# Reviewing a minibinder for a Companilactobacillus DNA packaging protein

The target, a DNA packaging protein from Companilactobacillus, or possibly one domain of it: MTDELLSSLKLSLRVDGSDDDEVLNRNLIAAESYVKGAIGETGSLMKDFYELPETQTLYETAVIAIASSYYTYRSASMTGRVNNVDLASNSIIAQLRGKYNRIYQERIENGS

The starting minibinder, 78 residues long: SKKTRKLLKRIIVIVEVFEEIEKSDEEANPEQIRILFELAMSNIEQVIKEDPELSPMLKKLRKKLEKLYKKLWKRAKQ

Predicted complex (target, then binder):
């Protein structure tokens, strides 16, 4: 699971070898935290949300995109980036938020 | 195979994201577009290697993705 995400991230960045594995893993952890924070808490009711068939690929794709951005921007030095909009990852996050809200409402209604 | 299905789902997600951005007429982060394009292209090549019967479909997806990528990259260059 983590090895698959790392492998996919390295392919996206065209990184060979393992010299950056520790940094890339830290970027994956940060990206996962960011995505989960943007969508919603996974308390007991939504514990499995990111592992569902309809959400898992979206989640992983968003995490890879964001982790890749973290690595690329740190490597490219500090150029002021005030006007860029991350529409690609935001599009995926918006889809996940919609699915989160729908599933959450369905589970509240069925839990009574 | 489960691995091939996962790669196909990711390719499709990326194409749909690019289509959505293209329709929105908004400027996207060019580095994010490049990263997702490279991921999708790598996954396309891997599926073609593992399942040659899917090659015609994946070559069509690759062509569509390349067309979308060029349009979105040109928009982002400013």
């Amino acid at each position: 699971m983590t090895d698959e995400l790392l492998s996919s991230l390295k392919l996206s960045l065209r990184v060979d070898g393992s010299d950056d594995d520790e940094v890339l893993n830290r970027n994956l952890i940060a990206a996962e935290s960011y995505v989960k924070g943007a969508i919603g808490e996974t308390g007991s009711l939504m514990k499995d949300f990111y592992e569902l068939p309809e959400t898992q690929t979206l989640y992983e794709t968003a995490v890879i995109a964001i982790a890749s951005s973290y690595y690329t921007y740190r490597s490219a030095s500090m150029t002021g980036r005030v006007n860029n909009v991350d529409l690609a990852s935001n599009s995926i996050i918006a889809q996940l938020r919609g699915k989160y809200n729908r599933i959450y409402q369905e589970r509240i209604e069925n839990g009574s | 195979s489960k691995k091939t299905r996962k790669l196909l789902k990711r390719i499709i997600v990326i194409v749909e994201v690019f289509e959505e951005i293209e329709k929105s007429d908004e400027e996207a982060n060019p580095e994010q577009i490049r990263i997702l394009f490279e991921l999708a292209m790598s996954n396309i090549e891997q599926v073609i290697k593992e399942d040659p019967e899917l090659s015609p479909m994946l070559k069509k997806l690759r062509k569509k993705l390349e067309k979308l990528y060029k349009k979105l990259w040109k928009r982002a260059k400013q």

The site is mostly helical. Binder helix 1 runs from target Glu4 and Glu60, past Leu58, to a nonpolar patch at target Leu87, Ala88 and Ile92. The binder's loop then meets target Val85 to Leu87, and helix 2 returns across target Thr72, Ser68, Ile64 and Ser12.

All structures here are computed rather than measured, and each substitution's effect is inferred from how a prediction model rates the interface. Each mutant is compared with its parent, the best design so far. Substitutions are always in the binder, and target residues are labelled as such.

## The loop and its flanking helices

The first mutant has histidine in place of Glu20, which hydrogen-bonds to target Ser91, and serine in place of Asn29, which bonds to target Tyr73, Asp86 and the Val85 backbone. Predicted affinity is about the same, and the parent stays. The binder shifts, with His20 only grazing target Ser91 and Ser29 resting on target Leu87. New packing along helix 1 may offset the lost bonds.

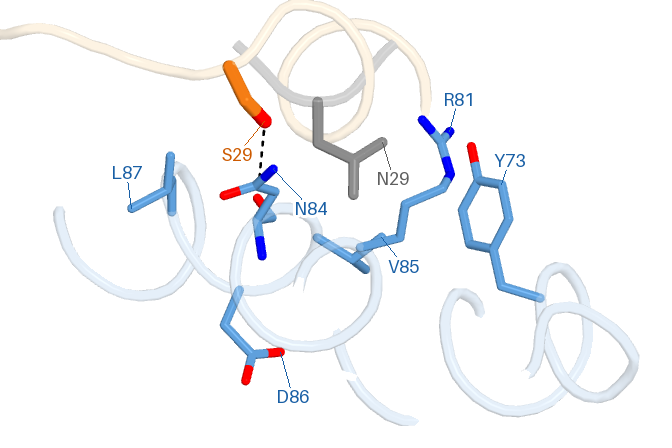
Serine in place of Asn29 near target Tyr73, Val85, Asp86 and Leu87, with the old side chain gray, the new one orange and target residues blue. Each close-up shows one of several predicted models, with close polar atoms joined by dashes; only those that persist from model to model count as bonds in the text.

Next come serine in place of Ala28, which lies against target Leu87, and valine in place of Ile35, which contacts target Ser12 and Ser68. Predicted affinity increases greatly, and both are carried forward. Ser28 keeps its packing and adds hydrogen bonds to the target backbone at Val85 and Leu87, while Val35 retains the same neighbors. The hydroxyl plausibly anchors the loop, though the two contributions are not separated.

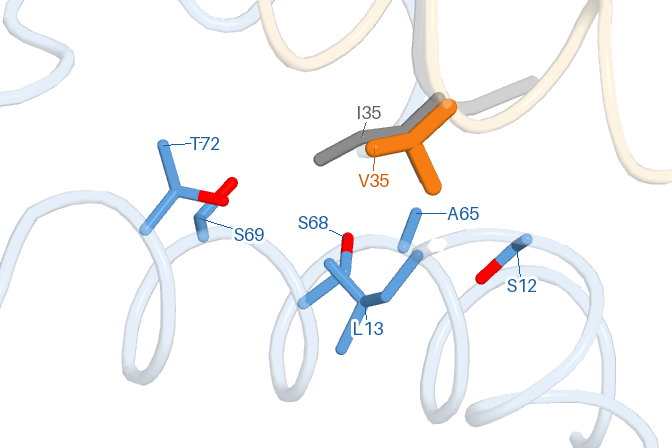
Valine in place of Ile35, beside target Ser12 and Ser68.

Lysine in place of Arg10 is paired with threonine in place of Glu31. Arg10 hydrogen-bonds to target Ser8 and forms a salt bridge with target Glu60, while Glu31 touches target Thr72. This mutant comes out behind in the prediction. Lys10 keeps the salt bridge but not the hydrogen bond, Thr31 adds contact with target Ser68, and Leu39 loses its packing. Looser contact around target Ser8 may be responsible.

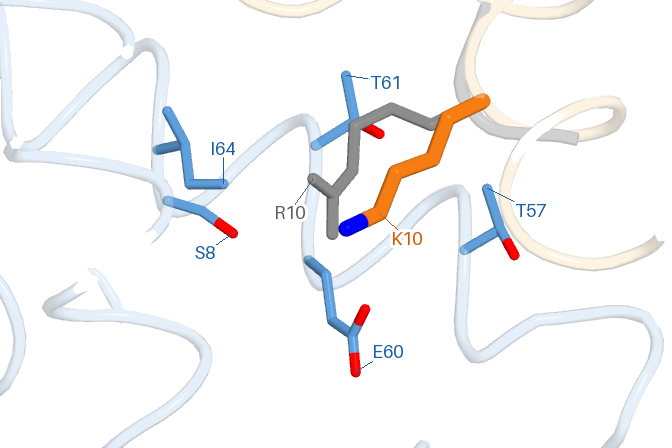
Lysine in place of Arg10, near target Ser8, Thr57 and Glu60.

Another mutant puts glutamate in place of Lys9, alanine in place of Ser28 and isoleucine in place of Leu39. On the target, the old residues respectively meet Thr57, the Val85 and Leu87 backbone, and Ser8 and Ile64. Predicted binding is much weaker. Glu9 hydrogen-bonds to target Thr57, Ala28 loses the backbone bonds, and Ile39 trades target Ser8 for Ser12. Either the missing hydroxyl or the reshaped side chain at 39 could be costly.

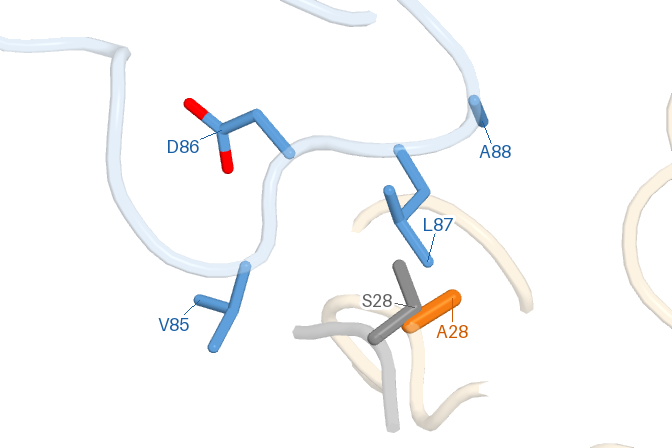
Alanine in place of Ser28, beside target Val85 through Ala88.

## Around target Arg14 and along helix 1

Tyrosine in place of Ile14, serine in place of Glu20 and asparagine in place of Glu38 arrive together. Ile14 grazes target Thr61, Glu20 bonds to target Ser91, and Glu38 touches target Ser12 and forms a salt bridge with target Arg14. Predicted affinity decreases sharply. Tyr14 leans on target Thr61, Ser20 keeps its bond, and Asn38 hydrogen-bonds to target Arg14 and the Ser12 backbone. Lys6, Lys9 and Arg10 all lose contacts, perhaps because the bulky tyrosine disturbs helix 1.

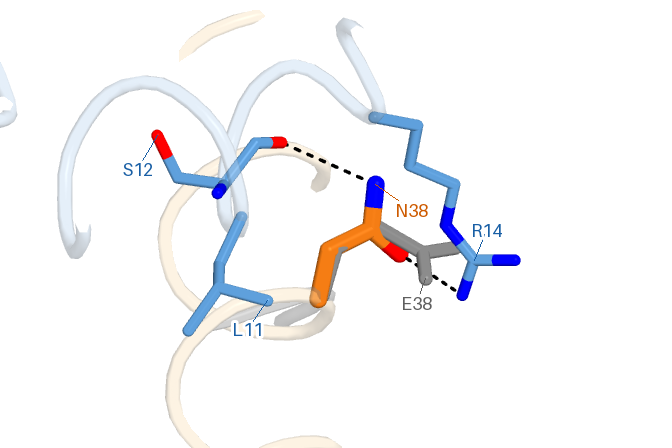
Asparagine in place of Glu38, near target Leu11, Ser12 and Arg14.

Asparagine in place of Glu38 is then tested alone, removing the charge that pairs with target Arg14. The mutant comes out ahead in the prediction and becomes the parent. Asn38 again bonds to target Arg14 and the Ser12 backbone, and packs against both residues. An amide can both donate and accept hydrogen bonds, which may suit this spot better than a carboxylate. The previous loss therefore points to Tyr14, Ser20 or both.

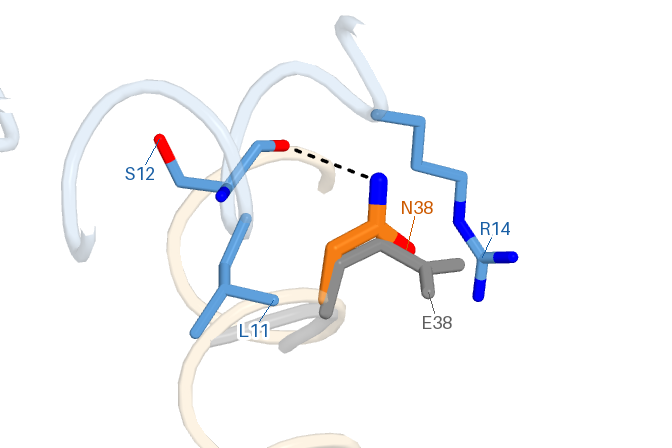
Asparagine in place of Glu38, with target Leu11, Ser12 and Arg14 alongside.

Phenylalanine in place of Val13, which rests on target Leu58, comes with asparagine in place of Glu27, which skims target Asn83, Val85 and Leu87. Predicted binding is weaker. Phe13 additionally reaches target Thr61 and Ile92, but Val17 loses contact with that isoleucine and Ser28 loses its bond to target Val85. Asn27 remains peripheral. The ring may simply displace a neighbor's packing.

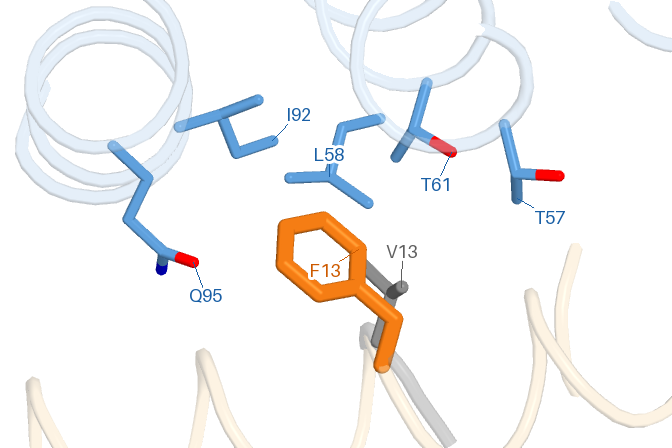
Phenylalanine in place of Val13, among target Leu58, Thr61 and Ile92.

Lysine in place of Arg10 returns on its own. In this parent, the arginine bonds to target Ser8 and lies against target Thr57. Predicted affinity decreases. Lys10 keeps the packing and pairs with target Glu60, but the hydrogen bond disappears and Lys6 loses its own bridge to that glutamate. Charge alone seems insufficient, and arginine's longer reach and broad hydrogen-bonding tip probably matter.

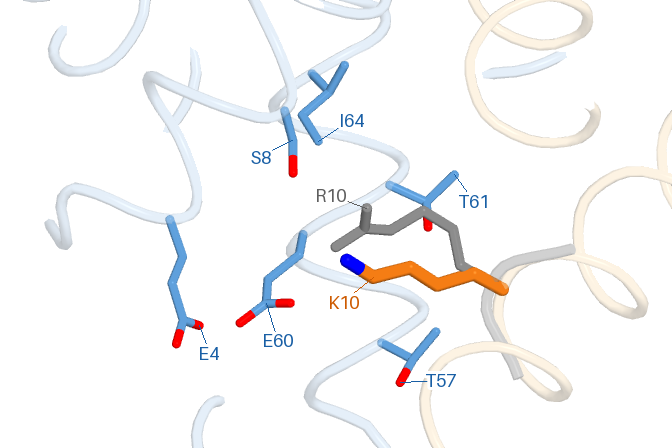
Lysine in place of Arg10, among target Glu4, Ser8, Thr57 and Glu60.

The next mutant has tryptophan in place of Ile21, which covers target Leu87 and Ala88, and alanine in place of Ser42, which touches target Leu11. It falls behind in the prediction. Ala42 keeps its contact, while Trp21 leaves target Leu87 and bonds to target Ser91, which Glu20 releases. The large ring may fit the patch less well, though Ala42 could contribute.

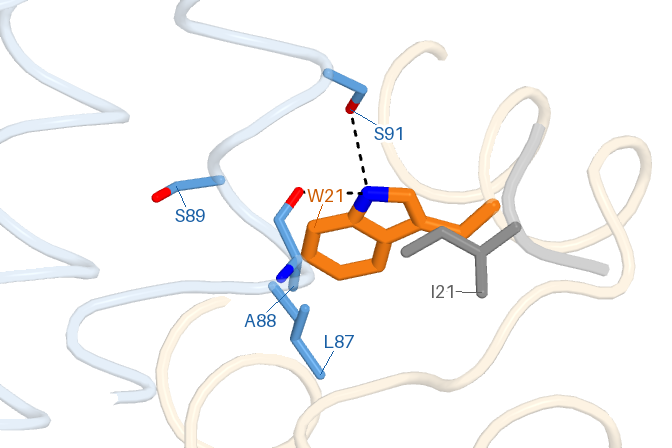
Tryptophan in place of Ile21, near target Leu87, Ala88 and Ser91.

Threonine in place of Ile21 is combined with lysine in place of Arg10, changing the residues that face target Leu87 and Ala88 at one end and target Ser8 and Thr57 at the other. The prediction puts this mutant far behind. Thr21 hardly reaches its patch, and Lys10 pairs with target Glu4. Since the drop exceeds that for Lys10 alone, lost nonpolar packing at 21 probably adds to it.

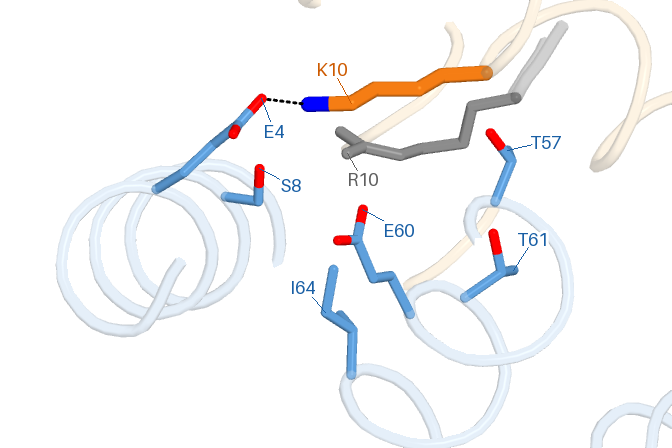
Lysine in place of Arg10, with target Glu4, Ser8 and Thr57 nearby.

## Helix 2 and the ends of the site

Aspartate in place of Asn29 accompanies arginine in place of Glu31. Asn29 bonds to target Tyr73, Val85 and Asp86, and Glu31 sits against target Thr72. Predicted binding weakens. Arg31 lies on target Thr72 and Tyr73, Asp29 loses the backbone pairing with target Val85, and Ser28 loses its bonds to the target backbone. A negative charge beside target Asp86 may unsettle the loop.

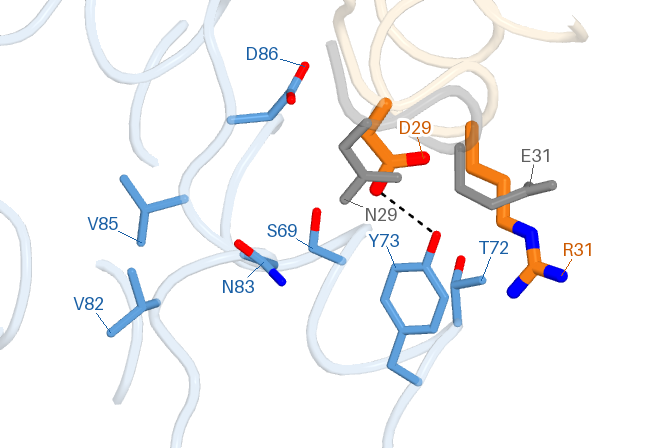
Aspartate in place of Asn29 and arginine in place of Glu31, near target Thr72, Tyr73, Val85 and Asp86.

Arginine in place of Glu31, the neighbor of target Thr72, is next joined by phenylalanine in place of Lys3 and glutamate in place of Gln46, two positions without steady target contact. Predicted affinity increases, and all three enter the parent. Arg31 now hydrogen-bonds to the target backbone at Ser68 and Tyr71, Phe3 rests on target Glu4, and Glu46 stays unengaged. Arginine suits backbone carbonyls, so these bonds may help, but no single substitution can be credited.

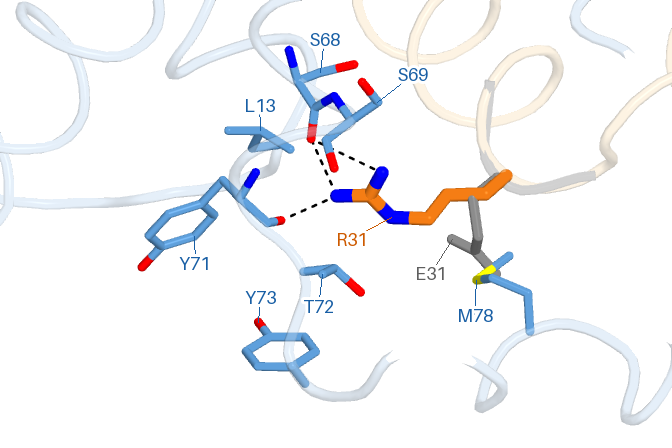
Arginine in place of Glu31, beside target Ser68, Tyr71 and Thr72.

A further mutant has arginine in place of Lys6, aspartate in place of Asn29 and isoleucine in place of Leu39. Lys6 bridges target Glu4 and Glu60, Asn29 bonds to target Val85 and Asp86, and Leu39 sits among target Ser8, Ser12 and Ile64. Predicted affinity decreases. The binder moves, with Arg6 keeping the salt bridges, Asp29 merely touching target Leu87, and Ile39 exchanging target Ser8 for Ala65. Positions 29 and 39 seem the likelier causes.

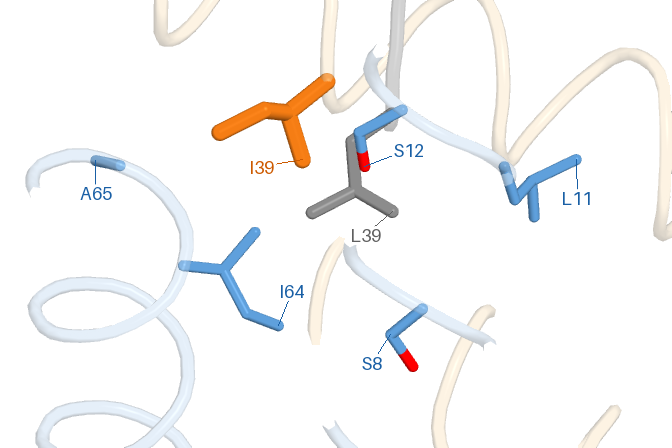
Isoleucine in place of Leu39, among target Ser8, Ser12, Ile64 and Ala65.

Isoleucine in place of Leu39, alone, isolates the side chain between target Ser8, Ser12 and Ile64. Predicted binding is far weaker. Ile39 again exchanges target Ser8 for Ala65, and the binder shifts, pulling Ser28 off target Leu87. The two side chains are equal in size, so isoleucine's branch near the backbone probably changes how helix 2 sits.

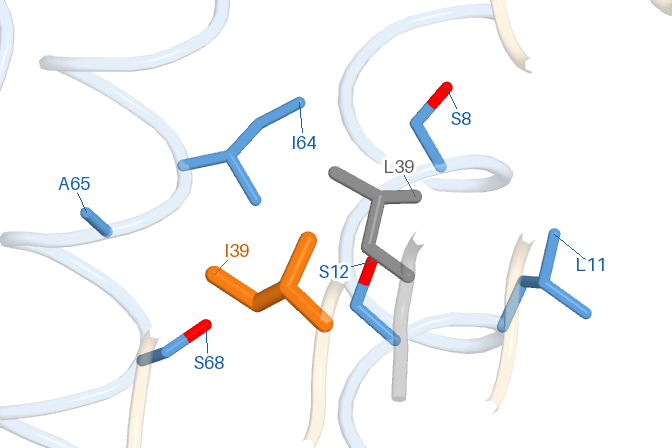
Isoleucine in place of Leu39, near target Ser8, Ser12, Ile64, Ala65 and Ser68.

Glycine in place of Gln32 removes a side chain that contacts target Ala65 and Asp86 and hydrogen-bonds to target Ala88 and Ser89. Predicted affinity decreases steeply. Gly32 offers only a backbone bond to target Asp86, and the repositioned binder loses contacts at Val17, Glu20 and Ser28. Glutamine appears to fasten this region, and glycine may also destabilize the helix.

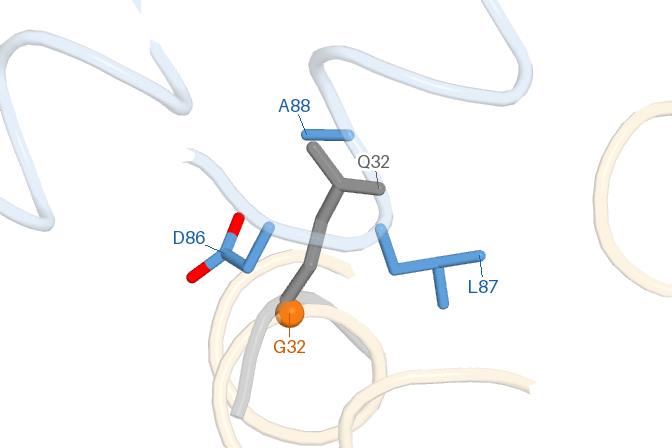
Glycine in place of Gln32 near target Asp86, Leu87 and Ala88, with the old binder laid onto the new pose.

Glutamine in place of Pro30, which brushes target Met78, comes with valine in place of Arg34, which has no lasting target contact. The mutant comes out far behind in the prediction. Neither new residue engages the target, yet the binder shifts and Ile21 leaves target Leu87. Direct contacts do not explain this, though the start of helix 2 may change shape.

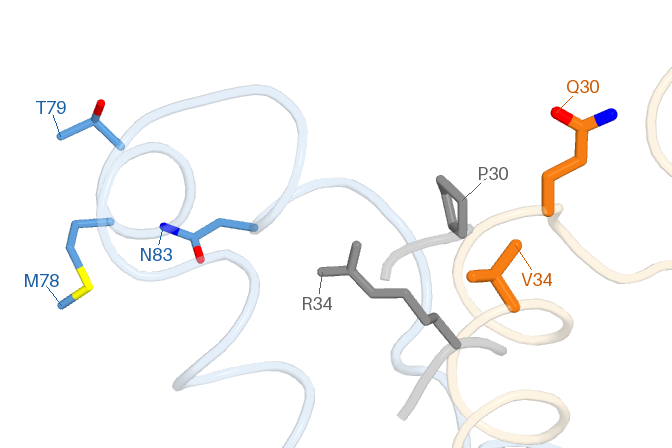
Valine in place of Arg34 and glutamine in place of Pro30, with target Met78, Thr79 and Asn83.

## Helix 1, the Leu11 edge of the target and helix 3

Alanine in place of Leu8, lysine in place of Arg10 and alanine in place of Ser42 are tested together. Leu8 makes no steady target contact, Arg10 engages target Ser8 and Glu60, and Ser42 touches target Leu11. Predicted binding is much weaker. The binder cannot be placed reliably, so its new contacts are unknown. Trimming Leu8 may weaken the binder's own fold, compounding the cost of Lys10.

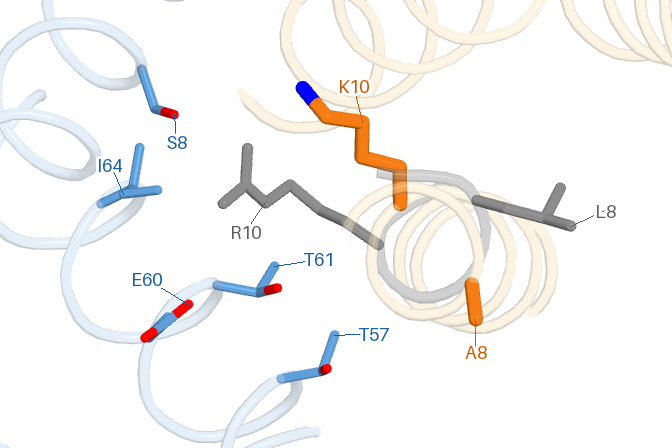
Lysine in place of Arg10 and alanine in place of Leu8, with the mutant laid onto the parent's pose near target Ser8, Thr57 and Glu60.

Arginine in place of Lys60 changes a helix 3 residue with no regular target partner. Predicted affinity is essentially unchanged, and the parent is kept. Arg60 also stays clear of the target, which probably explains the indifference.

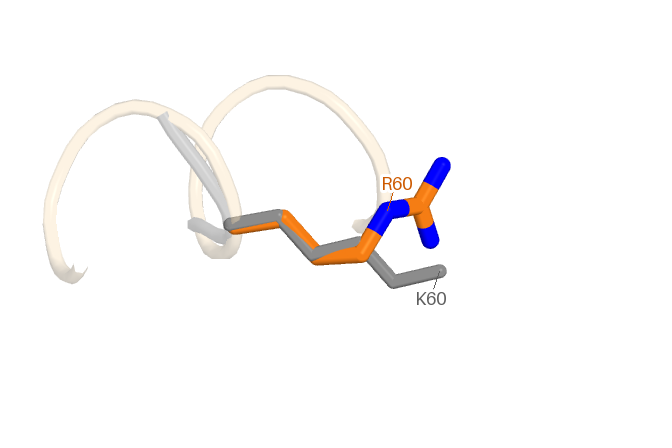
Arginine in place of Lys60, with no target residue close enough to draw.

Alanine in place of Val17, which lies on target Ala88 and Ile92, is paired with alanine in place of Ser42, beside target Leu11. Predicted affinity decreases greatly. The binder shifts, Ala17 retains only target Ile92, and Ala42 moves to target Ser12 and Arg14. Alanine may underfill the patch at 17. However, every mutant carrying Ala42 falls behind, and neither substitution is tested alone.

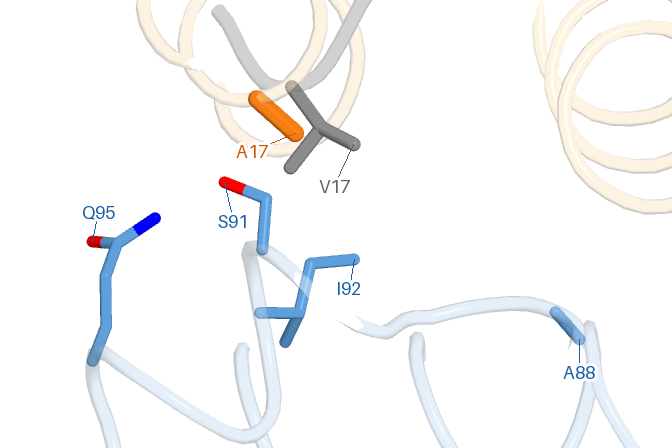
Alanine in place of Val17, near target Ala88, Ser91 and Ile92.

## The interface as a whole

The best design overall: SKFTRKLLKRIIVIVEVFEEIEKSDEESNPRQIRVLFNLAMSNIEEVIKEDPELSPMLKKLRKKLEKLYKKLWKRAKQ

It carries Phe3, Ser28, Arg31, Val35, Asn38 and Glu46. Its predicted binding is far stronger than that of the starting design, and its interface is modelled with confidence.

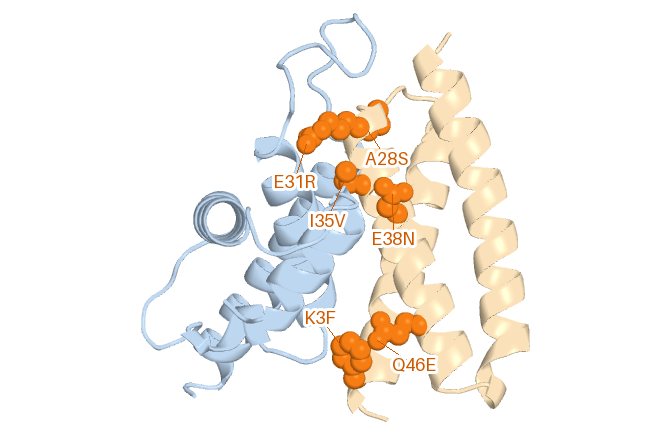
The whole final complex, with the target pale blue, the binder pale orange and side chains that differ from the start as orange spheres.

The predictions favor polar side chains that reach the target's backbone. The clearest cases are glutamine at 32, against target Ala88 and Ser89, and asparagine at 38, against target Ser12. Serine at 28 and arginine at 31 fit the pattern, although the first gains in company with Val35, and the second with Phe3 and Glu46.

Shape matters as well. Single substitutions support leucine over isoleucine at 39, and arginine over lysine at 10, where it meets target Ser8 and Glu60. Combined substitutions suggest keeping medium-sized nonpolar residues at 13, 17 and 21, facing target Leu58, Ile92, Ala88 and Leu87.

The predictions disfavor glycine at 32. With less certainty, they also argue against aromatic rings at 13, 14 or 21, smaller side chains at 17 or 21, aspartate at 29 beside target Asp86, and replacing Pro30 and Arg34 together merely because they make little contact.